The binder covered a patch of loops on serine O-acetyltransferase from Halobacteriales. This surface combined a glycine-rich turn, a hydrophobic stretch of valine, leucine, alanine and proline, and a polar region bearing several aspartates and an arginine. All structures and outcomes described here were computed rather than measured, with each effect judged at the predicted interface.

Target sequence: MMIDRIITYPVQFLLNTIRWLFYGTYNSIVAQDVRFLFSSFCSQRLPLSTSFPHPVGVVISSDSPIGENVSILQNVTIGGNGDGIAPRIGDDVTIHSGAVVVGDIDIGDGAVIGANSVVLSDVPAGATVVGAPAHVVKEP

The starting binder was a 115-residue nanobody (VHH): QVQLQESGGGLVQAGGSLRLSCAASGSISSFSLITWYRQAPGKQREWVATMLNDPILVYASSVEGRFTLSRDNAKNTVYLQMNSLKPEDTAVYYCNLKYRKKEYWGQGTQVTVSS

The two are predicted to dock like this:
Amino acid sequence: MMIDRIITYPVQFLLNTIRWLFYGTYNSIVAQDVRFLFSSFCSQRLPLSTSFPHPVGVVISSDSPIGENVSILQNVTIGGNGDGIAPRIGDDVTIHSGAVVVGDIDIGDGAVIGANSVVLSDVPAGATVVGAPAHVVKEP
Amino acid sequence: QVQLQESGGGLVQAGGSLRLSCAASGSISSFSLITWYRQAPGKQREWVATMLNDPILVYASSVEGRFTLSRDNAKNTVYLQMNSLKPEDTAVYYCNLKYRKKEYWGQGTQVTVSS
Repeated sequence: MMIDRIITYPVQFLLNTIRWLFYGTYNSIVAQDVRFLFSSFCSQRLPLSTSFPHPVGVVISSDSPIGENVSILQNVTIGGNGDGIAPRIGDDVTIHSGAVVVGDIDIGDGAVIGANSVVLSDVPAGATVVGAPAHVVKEP
Repeated sequence: QVQLQESGGGLVQAGGSLRLSCAASGSISSFSLITWYRQAPGKQREWVATMLNDPILVYASSVEGRFTLSRDNAKNTVYLQMNSLKPEDTAVYYCNLKYRKKEYWGQGTQVTVSS
């Protein structure tokens, strides 16, 4: 419901409003789902086209470039190294629930990351990967 | 060039514990991606656990709750604490380190768990 997305913890709401006005991260989050603010973490500016069908438990490194029309399901972690190096996510990527995408890797345009997969290596454009560690099960 | 050396393997009874160490011969980035793999005789190498900066830690379902991955950056050393060991944990254990598209492997340390 739209009301519950706006009226939340006063201090947290104020801090996110300030971020929204100056950094653009709020534009992406608010356009999609304010519930993201309660149960997920992303402090970078995301494309407006980013989709969070179930915006719970999502963690996105502020250093990860995210392409257009990316869909990120619940409990996804996109983990950066902490030194400005992080996964680069292409356009039209779908990252299914529980996936962990970490390291200095490239996720090609149109790739599909399977549920609960652990992605430690580059994913070719259009490929579908599953498993831990992830491996290609459908080539483009 | 960085070289990795695993140690701490050996023979242990089922239910016992071992702590594997992976020491680097030179300085490694505190931002390195750390992975442990294992390979039993006649089987494919299998993934055990991965760490990318504390607190990002993921474990294979077969070891979750029993194994703990940690690192000591001051000592350029990575640890795998293995508790409640089972005979099916018998394998050669390898540490793998990745940073900025560079990848390093150790030579392995044998872990044997008797029933």

Residues were numbered sequentially along each chain, not by an antibody scheme. In the starting model, binder Phe31 in CDR1 and Leu52 and Asn53 in CDR2 gathered around target Asn81 in the glycine-rich turn. Binder Trp47, Ile56 and Val58 lay on the hydrophobic stretch, while CDR3 residues Lys98 to Lys101 met target residues including Asp83, Ile85, Asp104, Asp106, Leu120 and Asp122. Each variant was made from, and compared with, the best design up to that point, called the current lead.

## Variant 1: I28V/P55E

The double substitution I28V/P55E was predicted to improve binding. Neither binder position, 28 in CDR1 or 55 in CDR2, made a persistent contact with the target before or after the change. Elsewhere, the backbone of binder Lys101 gained a hydrogen bond to target Asp104. The contacts offered no direct explanation for the gain, and neither substitution could be credited alone. Both were carried forward in the new lead.

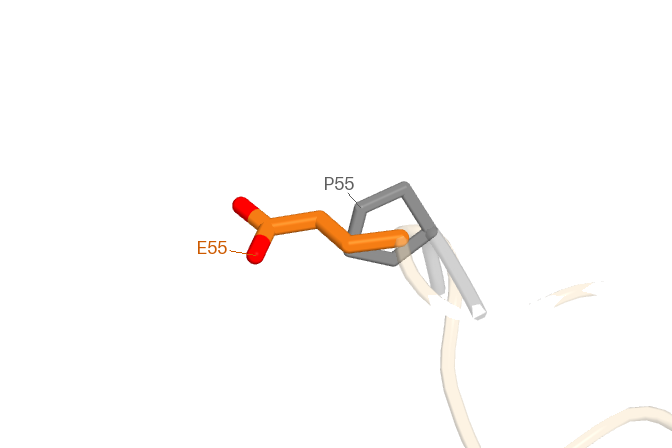
The binder's P55E substitution, with the old side chain in gray and the new one in orange; target residues, blue in close-ups, were too distant to be drawn here. The close-ups each come from a single predicted structure, whose polar contacts are dashed; a bond that most other predictions lack is treated as absent in the text.

## Variant 2: K101N

Computed binding went down sharply with K101N. In the current lead, binder Lys101 in CDR3 formed salt bridges with target Asp106 and Asp122, and both rested against and hydrogen-bonded to Asp104. Asparagine, shorter and uncharged, only grazed Asp104. Binder Lys98 also lost its hydrogen bonds to target Leu120 and Ser121, while binder Trp47 and Val58 gained some hydrophobic contact. A long, positively charged side chain appeared to suit this cluster of aspartates, despite the like charge of target Arg88 nearby. Lys101 was retained.

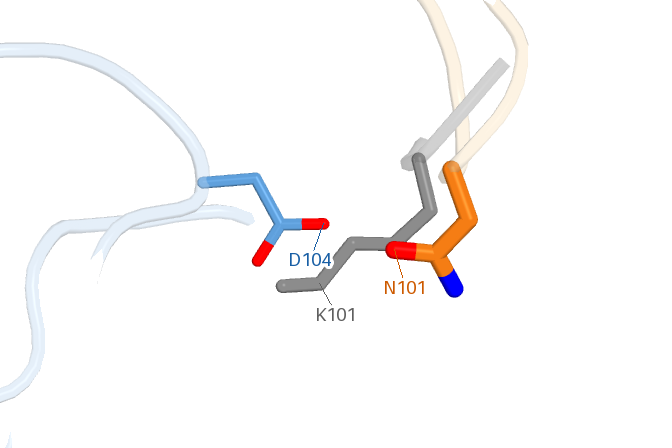
The binder's K101N substitution beside target Asp104, with the old binder superimposed on the new pose.

## Variant 3: L52N

L52N left predicted binding essentially unchanged. Binder Leu52 in CDR2 had lain across target Gly79, Gly80, Asn81 and Val102. Asparagine kept the contact with Asn81 and exchanged the rest for a hydrogen bond to the Gly80 backbone. Binder Leu33 and Tyr37 came to rest on target Val102 and Pro133, respectively, and binder Trp47 formed a main-chain hydrogen bond with target Ala132, although the backbone of binder Lys101 lost its bond to target Asp104. These gains and losses may have roughly cancelled, and the current lead stayed as it was.

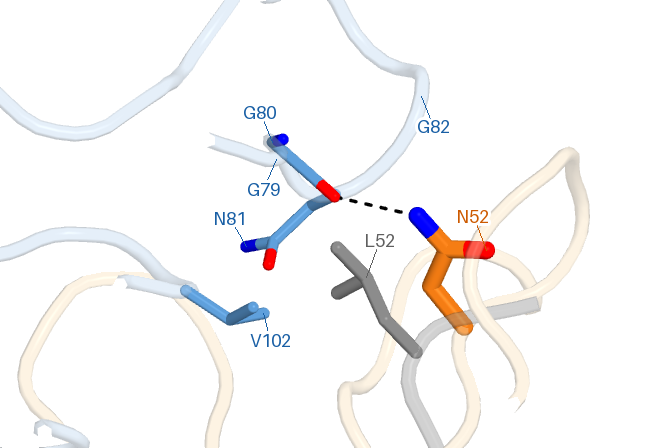
The binder's L52N substitution with target Gly79, Gly80, Asn81, Gly82 and Val102.

## Variant 4: L52Y

At the same position, L52Y was predicted to weaken binding. Tyrosine preserved the leucine's contacts with target Gly79, Gly80, Asn81 and Val102 and added hydrogen bonds to the backbone of Gly80 and Asn81, so the contacts alone did not explain the result. Fitting a large ring against the turn, or removing its hydroxyl from water, may have cost more than the new bonds returned. The substitution was not kept.

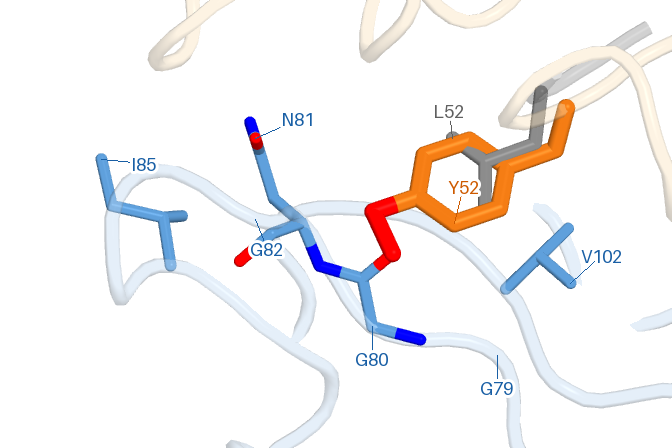
The binder's L52Y substitution with target Gly79 to Gly82, Ile85 and Val102.

## Variant 5: K98I

K98I was expected to hurt binding severely. Binder Lys98 in CDR3 had hydrogen-bonded to the backbone of target Leu120 and to Ser121. Isoleucine is shorter, branched close to the main chain and unable to donate a side-chain hydrogen bond, so it plausibly fitted this polar site poorly. Its placement could not be modelled reliably, however, which left the structural cause uncertain. The current lead kept its lysine.

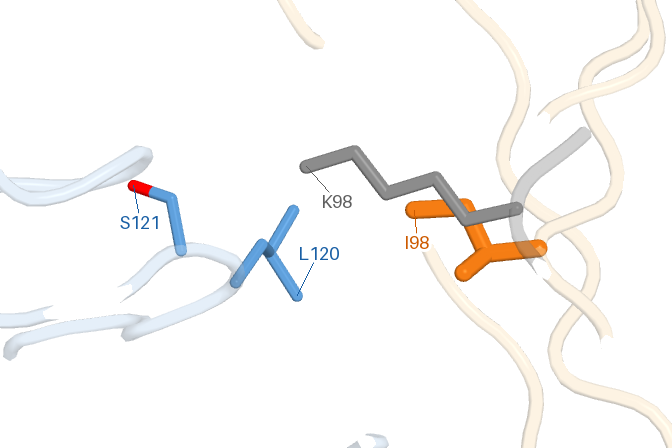
The binder's K98I substitution with target Leu120 and Ser121.

## Variant 6: T35A

With T35A, computed binding stayed about level. Binder Thr35 in CDR1 had only brushed target Leu120, and alanine made no lasting contact. Binder Trp47 and Val58 gained packing against target Leu120 and Val118, respectively, and binder Ser61 formed a main-chain hydrogen bond with target Ala132. Meanwhile, binder Lys98 lost its bonds to target Leu120 and Ser121, and binder Tyr99 lost its bond to target Asp83.

The Lys98 hydrogen bonds could apparently be traded for other contacts, suggesting that their loss was not the whole explanation for K98I. T35A was not carried forward.

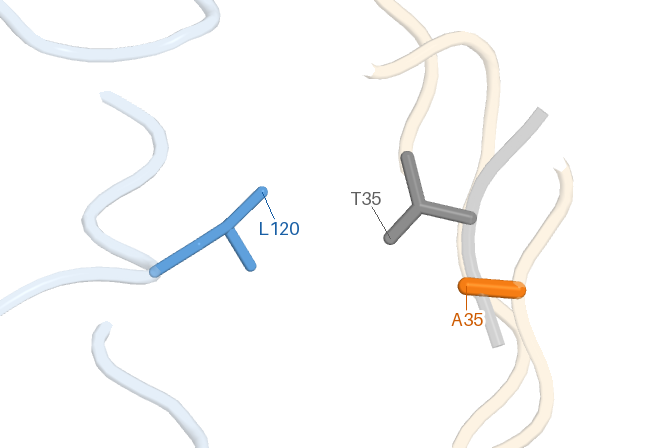
The binder's T35A substitution near target Leu120.

## Variant 7: I56W

The substitution I56W was predicted to impair binding. Binder Ile56 in CDR2 had sat against target Val102, a good chemical match between aliphatic side chains. Tryptophan lay instead against target Val59 and Thr77. The indole was probably too large for the space that isoleucine had occupied, and its new contacts seemed a poor replacement. Ile56 remained in the current lead.

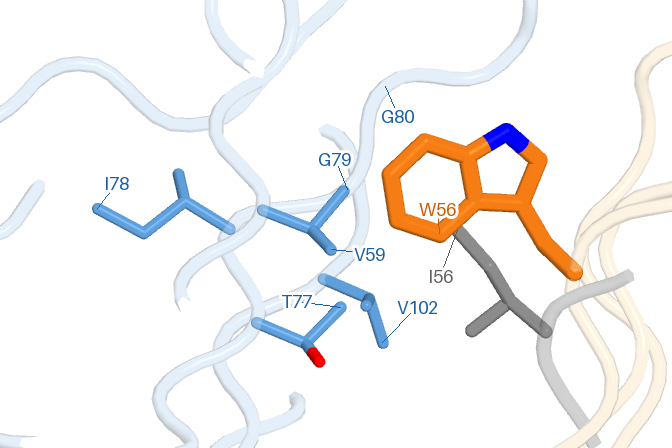
The binder's I56W substitution with target Val59, Thr77 to Gly80 and Val102.

## Variant 8: F31E

F31E made no appreciable difference to predicted binding. Binder Phe31 in CDR1 had covered target Asn81, Gly82 and Asp83, and its backbone had hydrogen-bonded to Asn81. Glutamate retained only the packing against Asn81, while binder Leu33 gained contact with target Val102. The aromatic ring therefore seemed dispensable, perhaps because the new Leu33 contact offset its loss. The current lead was unchanged.

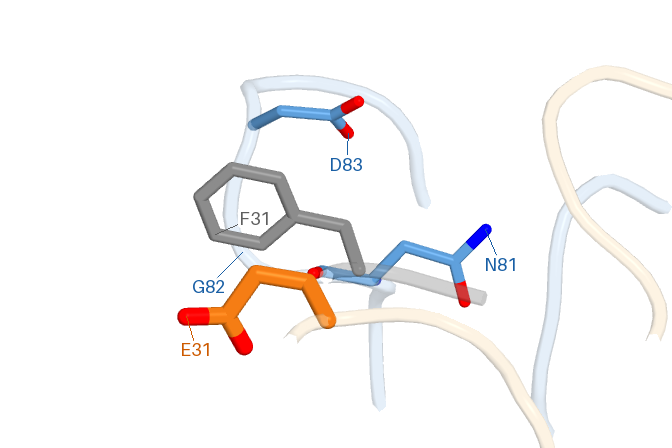
The binder's F31E substitution with target Asn81, Gly82 and Asp83.

## Variant 9: F31K

F31K was predicted to strengthen binding. Like phenylalanine, binder Lys31 lay against target Asn81 and Asp83 and hydrogen-bonded to Asn81 through its backbone, although it no longer touched Gly82. Binder Leu33 and Val58 gained hydrophobic contacts with target Val102 and Val118, respectively.

Lysine thus kept more of the hold on the turn than glutamate had, while allowing the same Leu33 contact, which may account for the difference. Its positive charge might also have suited target Asp83, but no salt bridge was seen and glutamate had carried no net penalty. This variant became the current lead.

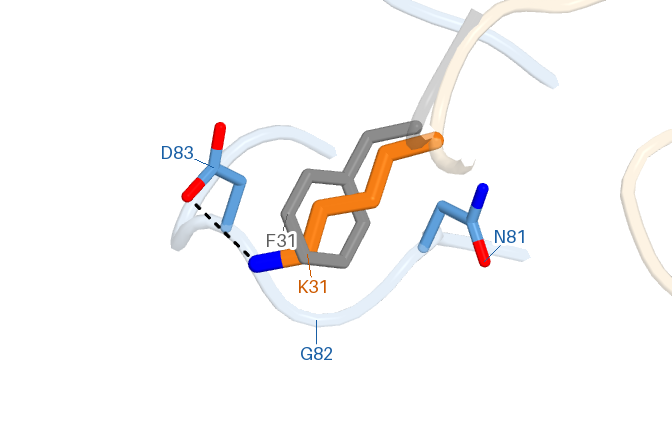
The binder's F31K substitution with target Asn81, Gly82 and Asp83.

## Variant 10: K101Y

K101Y was predicted to weaken binding greatly. Tyrosine hydrogen-bonded to target Arg88 and Asp106, but gave up the lysine's salt bridges with Asp106 and Asp122 and its contacts with Asp104. Binder Leu33 also left target Val102 and binder Lys98 lost its bond to target Ser121, although binder Trp47 gained contact with target Leu120. Together with K101N, this suggested that a neutral polar side chain, whether small or large, could not replace a positive charge among these aspartates. The lysine was again retained.

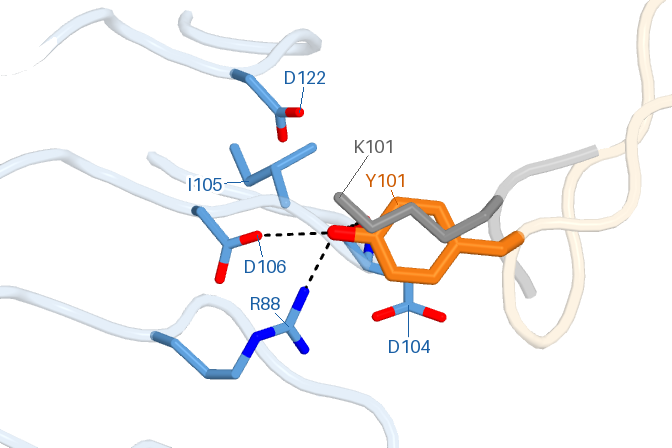
The binder's K101Y substitution with target Arg88, Asp104, Ile105, Asp106 and Asp122.

## Variant 11: S32A

Computed binding went up with S32A. Neither serine nor alanine at this CDR1 position of the binder touched the target consistently, and elsewhere binder Tyr99 lost its hydrogen bond to target Asp83. These contacts did not account for the improvement. One possibility was that alanine favored a loop shape that presented the neighboring Lys31 and Leu33 better. S32A joined I28V, P55E and F31K in the current lead.

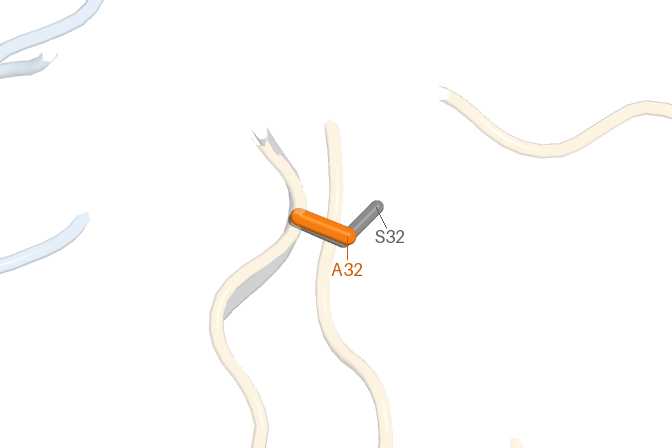
The binder's S32A substitution, with no target residue near enough to be drawn.

## Variant 12: K98Y

A large drop in computed binding followed K98Y. In the current lead, binder Lys98 hydrogen-bonded to the backbone of target Leu120. Tyrosine instead leaned on target Asp104 and bonded to its backbone. Binder Arg100 gained a hydrogen bond to the backbone of target Asp83, while binder Val58 lost contact with target Val118.

Since both isoleucine and tyrosine were predicted to hurt badly, the slender shape of lysine, or its charge near an acidic surface, probably mattered beyond any particular hydrogen bond. The variant was set aside.

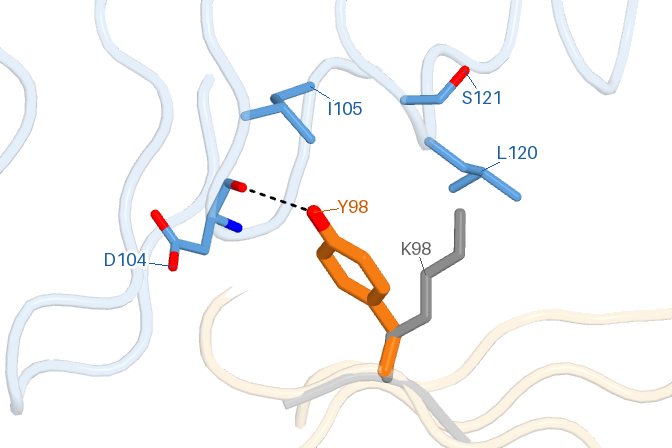
The binder's K98Y substitution with target Asp104, Ile105, Leu120 and Ser121.

## Variant 13: N53Y/I56P

The CDR2 pair N53Y/I56P was predicted to impair binding markedly. Binder Asn53 had hydrogen-bonded to target Asn81, whereas tyrosine simply lay against Gly80 and Asn81. Binder Ile56, which in the current lead rested on target Thr77, gave way to a proline with no stable contact. Binder Lys31 also lost its packing on target Asn81 and its bond to that residue's backbone, and the backbone of binder Leu52 no longer bonded to Asn81.

The bulk of tyrosine or the backbone restriction of proline could each have disturbed the network around the turn, and their effects could not be separated. Neither was kept.

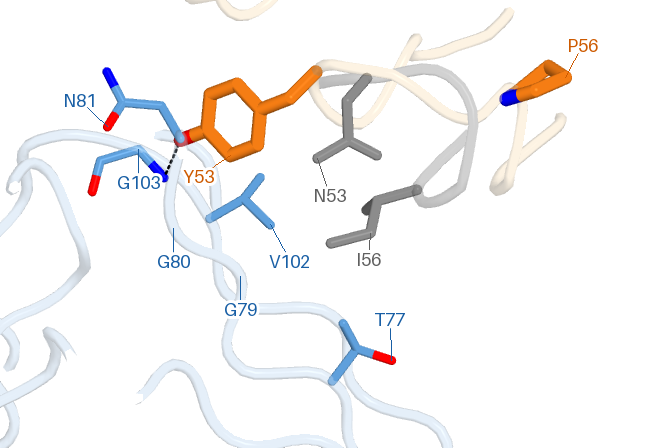
The binder's N53Y/I56P substitutions with target Thr77, Gly79, Gly80, Asn81, Val102 and Gly103.

## Variant 14: I56F/V58L

I56F/V58L was expected to hurt binding substantially. Binder Phe56 still rested on target Thr77, but Leu58 only skimmed target Val100 and Val102, where Val58 had been seated against Val100 and Val118. Binder Lys31 and Leu52 lost hydrogen bonds to target Asn81, and binder Leu33 left target Val102. Target Asp83 gained a hydrogen bond from binder Tyr99 and a salt bridge with binder Arg100, evidently without making up the difference.

Both substitutions preserved hydrophobic character while adding volume, which pointed to a problem of fit, though neither could be blamed individually. The current lead stood.

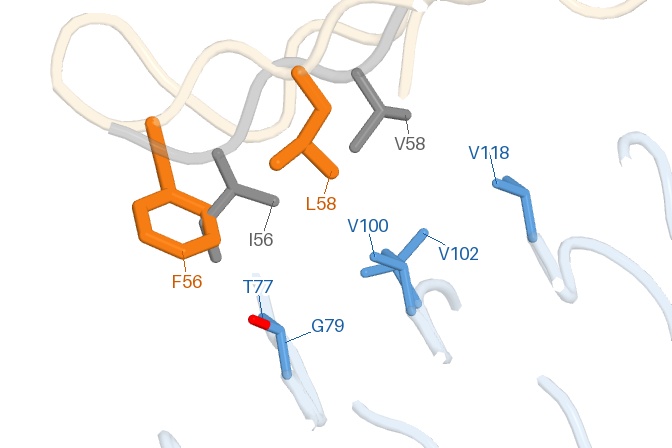
The binder's I56F/V58L substitutions with target Thr77, Gly79, Val100, Val102 and Val118.

## Variant 15: K31F/R100K

Computed binding went down with K31F/R100K. The restored binder Phe31 covered target Asn81, Gly82 and Asp83 but lacked the hydrogen bonds that Lys31 had made to Asn81. In CDR3, binder Lys100 lay against target Ile85 as arginine had. Binder Leu52 lost its contact with target Gly79 and its backbone bond to Asn81. Target Val102 was met by binder Ile56 in place of Leu33, and binder Tyr99 regained its bond to target Asp83.

The result was consistent with the earlier predicted advantage of lysine at position 31, but a contribution from R100K could not be excluded. Neither substitution was adopted.

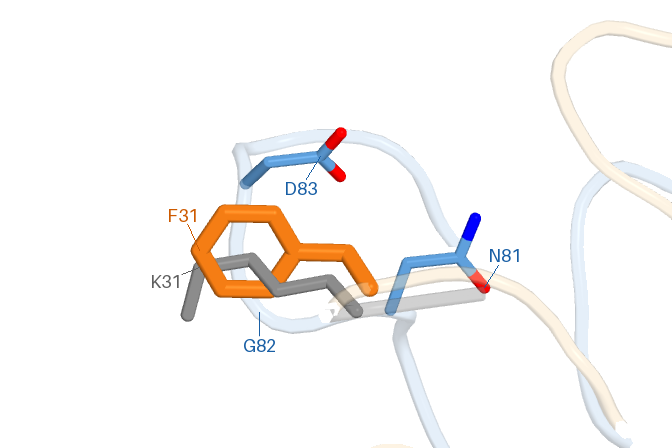
The binder's K31F substitution with target Asn81, Gly82 and Asp83.

## The best design and the target's preferences

The best design overall was variant 11, which carried I28V/F31K/S32A/P55E. It was predicted to bind far better than the starting nanobody, and its interface was modelled with confidence.

Final sequence: QVQLQESGGGLVQAGGSLRLSCAASGSVSSKALITWYRQAPGKQREWVATMLNDEILVYASSVEGRFTLSRDNAKNTVYLQMNSLKPEDTAVYYCNLKYRKKEYWGQGTQVTVSS

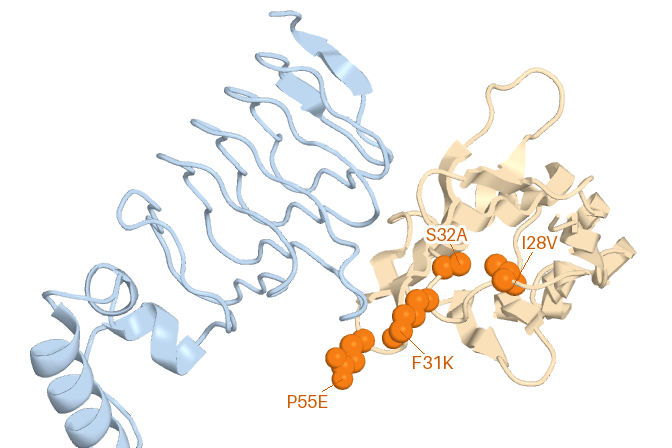
The whole final complex, with the target in pale blue, the binder in pale orange and the side chains that differ from the start as orange spheres.

The predictions favored lysine at binder positions 98 and 101 in CDR3. Lys101 engaged target Asp104, Asp106 and Asp122, and Lys98 reached the backbone of target Leu120. Between them, binder Tyr99 and Arg100 rested on target Ile85. At the glycine-rich turn, the favored arrangement surrounded target Asn81 with hydrogen bonds from binder Lys31, Asn53 and the Leu52 backbone. Lysine was preferred to phenylalanine or glutamate at position 31, and alanine to serine at the non-contacting position 32. Position 52 accepted leucine or asparagine.

On the hydrophobic stretch, the models favored keeping aliphatic side chains of moderate size, with binder Ile56 on target Thr77 and binder Val58 on target Val100 and Val118. Binder Leu33 on target Val102, and the binder's framework Trp47 on target Val118, Ala132 and Pro133, completed this face, although neither was varied.

The predictions argued against uncharged replacements for Lys98 or Lys101, against tyrosine at position 52 or tryptophan at position 56, and against the pairs N53Y/I56P and I56F/V58L. Every variant that introduced an aromatic ring into CDR2 was predicted to weaken binding, even when it brought new hydrogen bonds.